User: What chemical problem does this site on ribonuclease P protein component 4, from Candidatus Woesearchaeota, pose for a nanobody?

Model: It mixes lysines and arginines with hydrophobic side chains and exposed strand backbone, so a binder must cover greasy patches without leaving charges stranded away from water. The structures and binding outcomes here all come from computation, with nothing measured.

User: These are the sequences, each numbered sequentially rather than by an antibody scheme.

Target: MLNKFKVRKEKLKKQARIDISNFMKLAKESFKDDKAKSNRCVRKARRLAMKHNIRLNSSIKKRFCKHCYSYLVPSENLRIRTREGKLVYYCLDCKKYMRFPIKKII

Starting nanobody: QVQLQESGGGLVQAGGSLRLSCAASGNLPGILLRGWYRQAPGKEREFVAGIAGKQPDYADSVKGRFTISRDNAKNTVYLQMNSLKPEDTAVYYCAAVDIDKLLMYWGQGTQVTVSS

This is the structural model for those sequences.
Amino acid sequence: MLNKFKVRKEKLKKQARIDISNFMKLAKESFKDDKAKSNRCVRKARRLAMKHNIRLNSSIKKRFCKHCYSYLVPSENLRIRTREGKLVYYCLDCKKYMRFPIKKII
Amino acid sequence: QVQLQESGGGLVQAGGSLRLSCAASGNLPGILLRGWYRQAPGKEREFVAGIAGKQPDYADSVKGRFTISRDNAKNTVYLQMNSLKPEDTAVYYCAAVDIDKLLMYWGQGTQVTVSS
Repeated sequence: MLNKFKVRKEKLKKQARIDISNFMKLAKESFKDDKAKSNRCVRKARRLAMKHNIRLNSSIKKRFCKHCYSYLVPSENLRIRTREGKLVYYCLDCKKYMRFPIKKII
Repeated sequence: QVQLQESGGGLVQAGGSLRLSCAASGNLPGILLRGWYRQAPGKEREFVAGIAGKQPDYADSVKGRFTISRDNAKNTVYLQMNSLKPEDTAVYYCAAVDIDKLLMYWGQGTQVTVSS
């Protein structure tokens, strides 16, 4: 009984991860022609991740603003700088910052 | 791996101009944040200018005098330095960040000396 429920839960998580990836792909594809749709796709991916307790990886997290959930495109609505060993994102849509530590200096 | 090579440094009189170049080569990522830093003797390395896509950014001390630009076909960024002051004397380093991998690369540096 317990193993059946665990297997079903993992199957639903696997499908949710696929759906999240597809929403992020749609967000990218929609950005130029329909920014509102692009942002809705980000919110759909985010809600699905929360529903299934899925942690979004760094690659996905860097594609949207954590404050306003706009899909982020460099030079369009995203300004990128380095400061104090961190990569600093500035969202032009909501004018708030995100910071990511530089992993290695080569 | 990305390699960066600076050129264009030298000795110039105050009020003069220099143009620095930084060529990038190797296995270039799709998005590479490019920039310039400088380090004067006895001081820490400081930001001078950066460019992400078409968006330049400058330290306050160089605004209006320095211009960063890029030539994507040559994978090269430039720093046009006008109205140079003795305070601009430093080793200038080109820098790049692979924003997906969060990896930063430095060039070897080029000396700029501005005499009175």

How do they meet?

Model: In the model, binder L33 rests against target I80 and R81, Y37 hydrogen-bonds to target T82, and D57 forms a salt bridge with target R81. Binder residues 102, 104 and 106 pair backbone to backbone with the target's C-terminal segment. This design is the first reference, and each substitution is made in the current reference, the best design so far.

User: Classify P to D at position 29 as affinity-enhancing, affinity-reducing or neutral.

Model: Neutral, by prediction. Neither residue at this CDR1 position makes steady contact with the target, so the added charge has no evident partner. The reference stays.

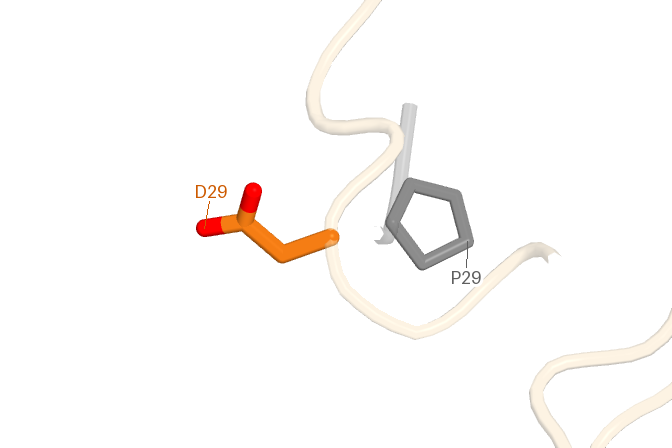
P to D at position 29, with the old side chain gray and the new one orange; target residues, blue in these close-ups, are too distant to appear. Each close-up shows one of several predicted models, with close polar atoms joined by dashes; some don't hold up in repeat predictions, and the text doesn't count them.

User: Does G to A at position 53 make a stronger binder or a weaker one?

Model: A stronger one, as modelled. The CDR2 glycine only grazes target S75, whereas alanine rests against target P74, and binder Q55 gains contact with target R79. A methyl group plausibly suits the nonpolar proline ring. This variant becomes the reference.

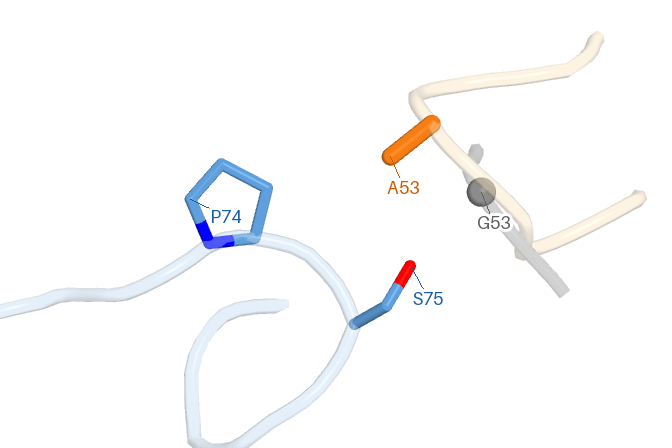
G to A at position 53, with target P74 and S75.

User: Is the variant with Q to V at position 55 a stronger binder?

Model: No, it is predicted to be weaker. Valine keeps glutamine's contact with target S75 but loses R79. Binder L33 gains target I80, but K54 loses its backbone hydrogen bond to target S75, and D57 its salt bridge to target R83. A branched hydrocarbon probably fits this polar patch poorly, and it is dropped.

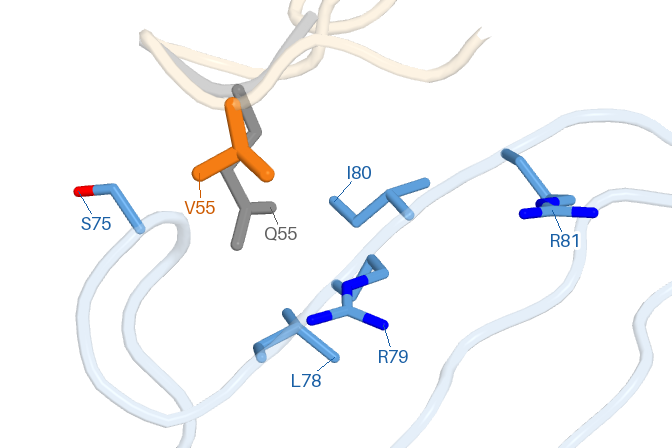
Q to V at position 55, with target S75, R79 and R81.

User: Assess whether I to V at position 99, with L to E at position 103, damages binding.

Model: It doesn't; computed binding is stable. In CDR3, valine still meets target L87. Glutamate keeps leucine's contact with target K104 and adds I106, but forms no salt bridge, while binder M104 loses target I105. Neither substitution is kept from this pair.

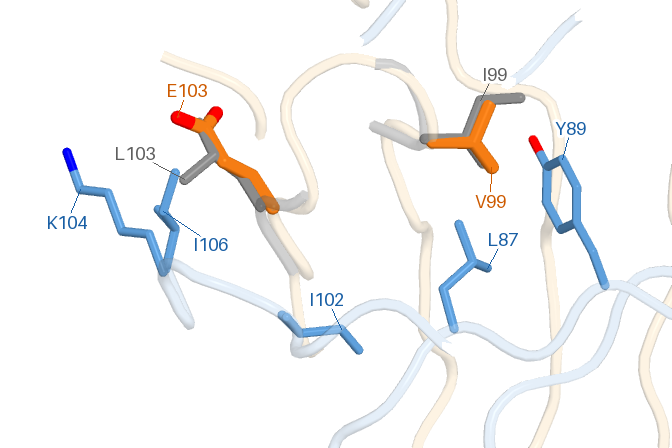
I to V at position 99 and L to E at position 103, with target L87, K104 and I106.

User: How would you classify Y to T at position 105?

Model: Neutral in the prediction. Tyrosine lies against target I106 and threonine scarcely reaches it, so the ring seems to contribute little. Tyrosine stays.

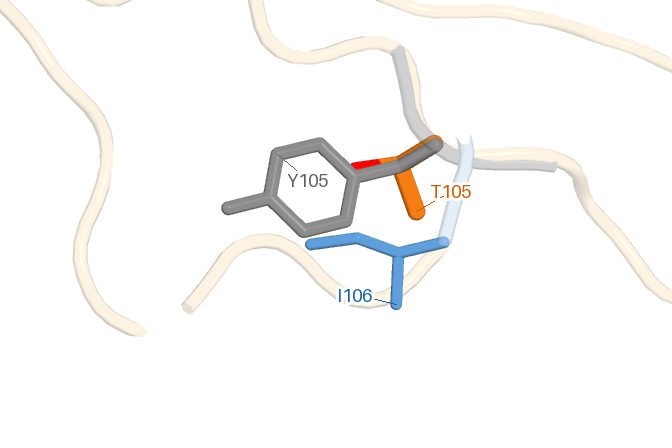
Y to T at position 105, with target I106.

User: Which better describes L to D at position 33, stronger or weaker?

Model: Far weaker, by prediction. The CDR1 leucine sits against target T82, and with aspartate no reliable bound arrangement emerges. Despite the arginines nearby, the likely problem is burying a carboxylate where a hydrocarbon was. Leucine remains.

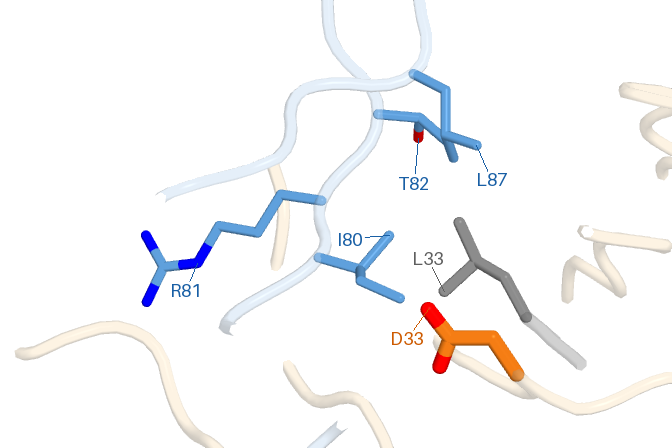
L to D at position 33, with target I80, R81, T82 and L87.

User: Does I to F at position 99 give a stronger binder?

Model: No, it is modelled as much weaker. Isoleucine meets target L87, but the ring goes to target P74 and I80 instead. New contacts appear elsewhere, yet CDR2 loses its hydrogen bond from K54 to target S75, along with contacts to target R79 and R81. The ring may be too bulky for the original spot, shifting the interface. It is discarded.

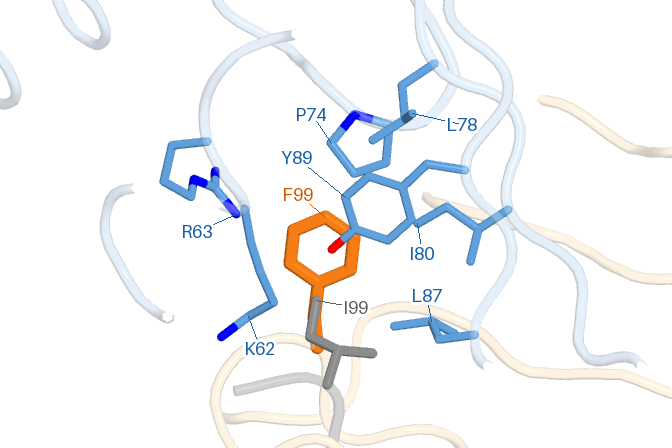
I to F at position 99, with target P74, I80 and L87.

User: Does I to V at position 99, on its own, damage binding?

Model: It doesn't; predicted binding improves. Valine retains target L87, and binder L33 gains target I80, perhaps because the smaller side chain lets the surfaces settle together. This suggests that glutamate at 103 cancels the benefit in the earlier pair. The valine variant is now the reference.

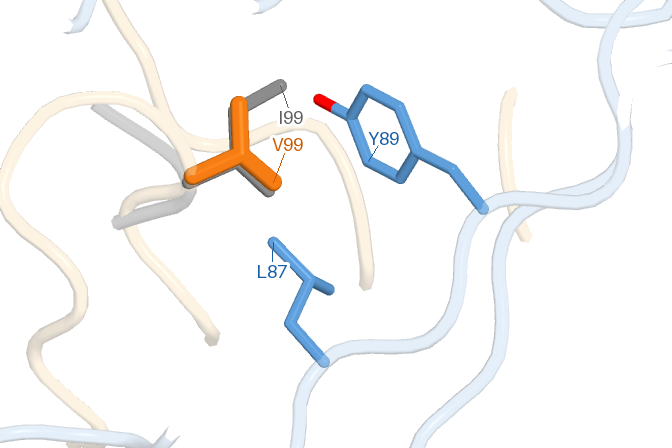
I to V at position 99, with target L87 and Y89.

User: Is V to K at position 97 enhancing, reducing or neutral?

Model: Sharply affinity-reducing, as computed. This CDR3 valine only brushes target T82 and L87, yet lysine leaves the complex without a dependable placement. A long, positive side chain probably finds neither room nor a countercharge there. Valine stays.

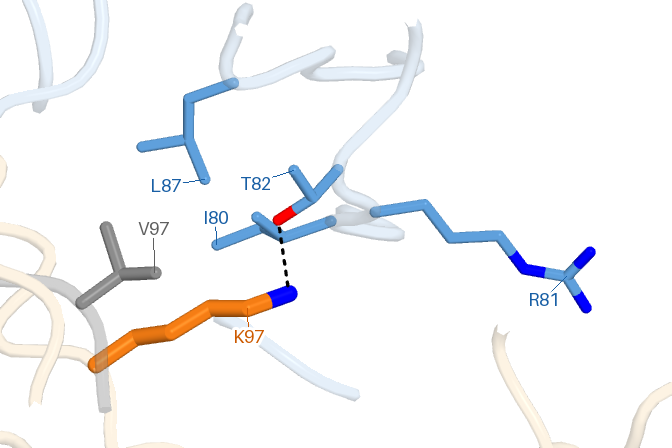
V to K at position 97, with target T82 and L87.

User: Is L to I at position 103 stronger or weaker than the reference?

Model: Neither; it is expected to bind equivalently. Both isomers contact target K104 and I106. Binder L102 gains a backbone hydrogen bond to target K104 while M104 loses contact with target I102, apparently an even trade. The reference holds.

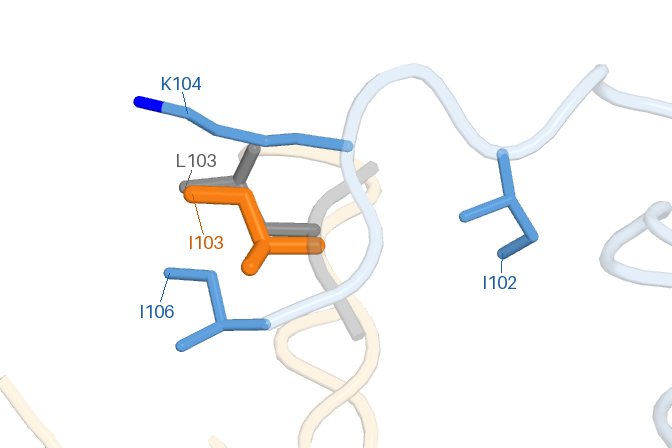
L to I at position 103, with target I102, K104 and I106.

User: Does L to F at position 33 strengthen binding?

Model: No, it is predicted to bind about as well. Phenylalanine covers target I80, R81 and T82 as leucine does, while CDR3 shifts, with binder M104 bonding to the backbone of target K103 instead of K104. Given the aspartate result, hydrophobicity seems to matter more here than exact shape. Leucine is retained.

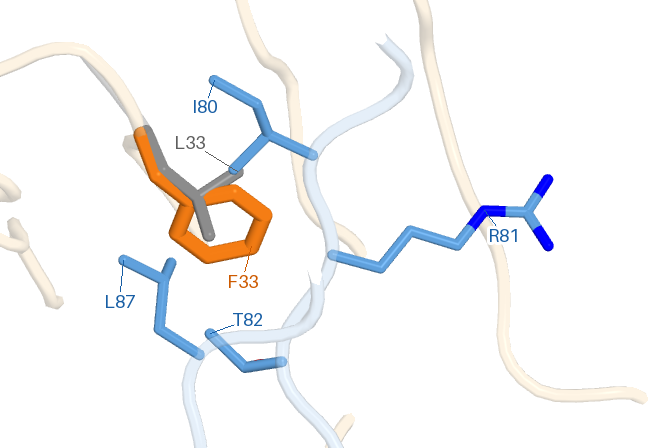
L to F at position 33, with target I80, R81 and T82.

User: Assess whether Q to D at position 55, with D to I at position 100, harms binding.

Model: It doesn't; modelled binding improves. Aspartate 55 keeps target S75 and exchanges the R79 contact for a salt bridge with R81. Isoleucine 100 keeps target S59 and adds a backbone hydrogen bond to S58. Either substitution could be responsible, and both enter the reference.

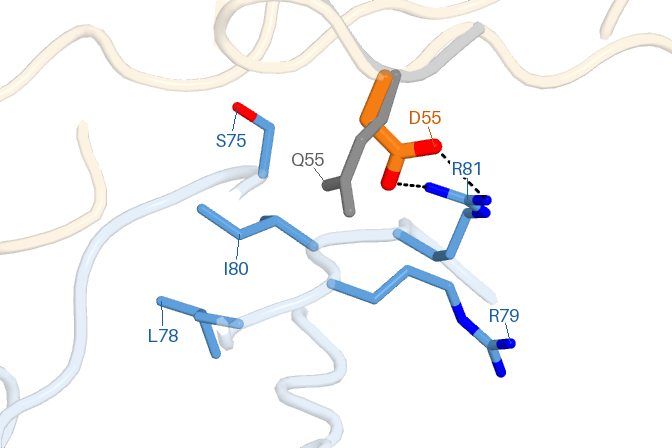
Q to D at position 55, with target S75, R79 and R81.

User: Classify L to E at position 102.

Model: Predicted neutral. The CDR3 leucine contacts target K62, L87, F100 and K103. Glutamate gives up the side-chain packing against all but K62, forms a salt bridge with that lysine and reaches target P101. The backbone bond to target K103 survives. Charge pairing seems to compensate for lost hydrophobic contact, and the reference is unchanged.

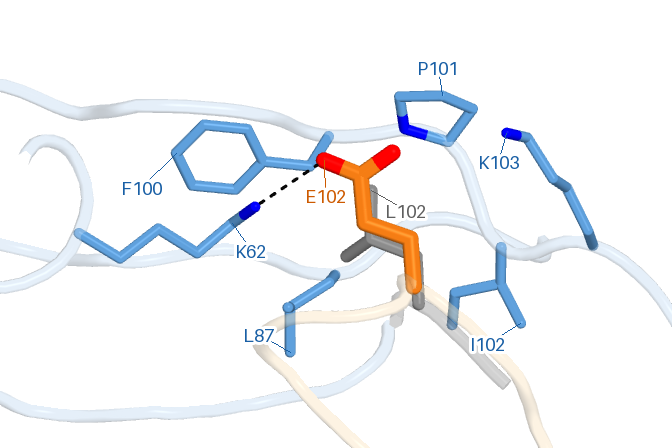
L to E at position 102, with target K62, L87, F100 and K103.

User: Do R to M at position 34 and L to Y at position 103 together make a stronger or weaker binder?

Model: A far weaker one, in the prediction. Neither residue at CDR1 position 34 touches the target steadily, and tyrosine keeps target K104 and I106. However, binder L32 and L33 lose target I80, and A53 loses target P74. The local contacts don't explain this, and neither substitution can be singled out. Both are dropped.

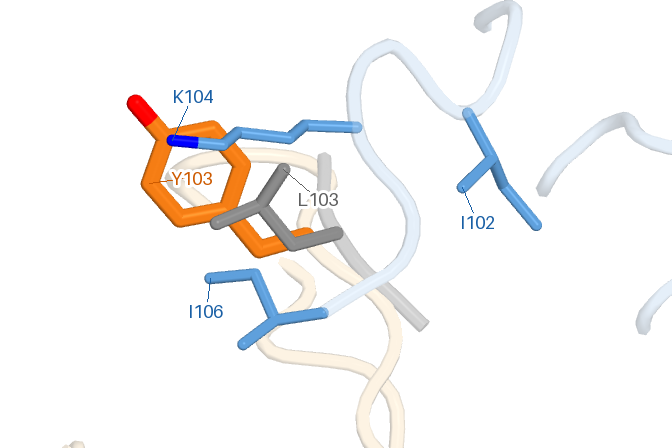
L to Y at position 103, with target I102, K104 and I106.

User: Is D to N at position 55 a stronger binder?

Model: No, it is computed to be weaker. Asparagine hydrogen-bonds to target S75 but loses the salt bridge with R81. The two side chains are nearly the same size, so the negative charge probably matters. Aspartate stays.

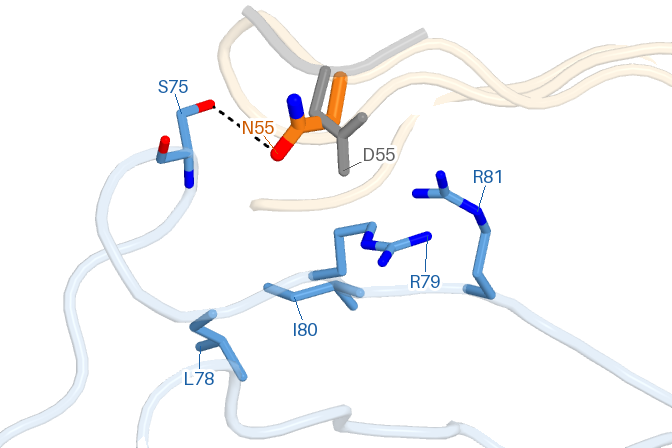
D to N at position 55, with target S75 and R81.

User: Does A to L at position 52 damage binding?

Model: It does; predicted binding suffers. Alanine touches target I80, and leucine adds P74, R79 and a backbone hydrogen bond to S75. But binder L32 loses target I80, A53 loses target P74, and I100 loses its bond to target S58. The extra bulk in CDR2 seems to displace its neighbors, so alanine remains.

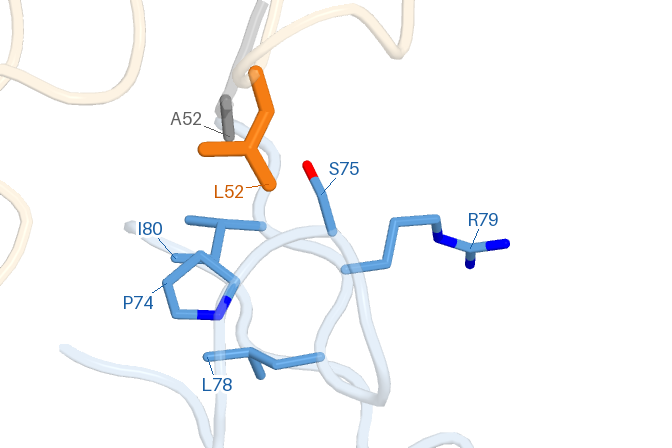
A to L at position 52, with target P74, S75, R79 and I80.

User: Which design is best overall?

Model: The one carrying A53, D55, V99 and I100, predicted to bind far better than the start, with a confidently modelled interface.

Final nanobody: QVQLQESGGGLVQAGGSLRLSCAASGNLPGILLRGWYRQAPGKEREFVAGIAAKDPDYADSVKGRFTISRDNAKNTVYLQMNSLKPEDTAVYYCAAVDVIKLLMYWGQGTQVTVSS

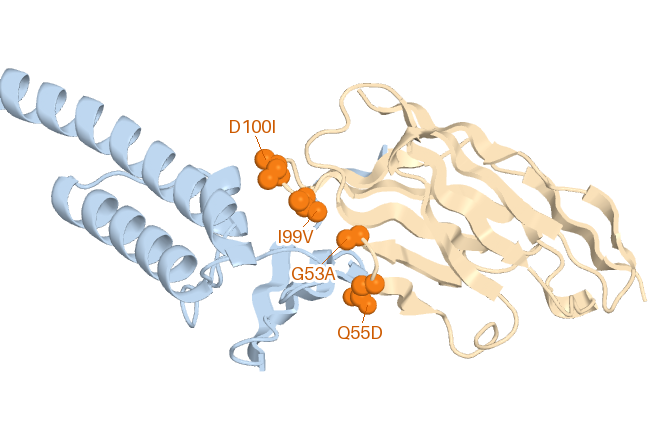
The final complex, with the target pale blue, the binder pale orange and side chains that differ from the start as orange spheres.

User: What does this target want from a binder?

Model: The predictions favor a close hydrophobic fit over target I80, T82 and L87, with leucine or phenylalanine at binder position 33 and compact valines at 97 and 99. They favor alanines at 52 and 53, against target I80 and P74, and a negative charge at 55, which joins binder D57 in pairing with target R81.

Binder residues 102, 104 and 106 hold the target's C-terminal segment through backbone hydrogen bonds, and the side chains along this stretch allow some freedom: leucine or glutamate at 102, leucine or isoleucine at 103, and tyrosine or threonine at 105. Isoleucine at 100 is carried forward, though its own contribution is unresolved.

The predictions disfavor aspartate at 33, lysine at 97, extra bulk at 52 or 99, valine or asparagine at 55, and methionine at 34 combined with tyrosine at 103.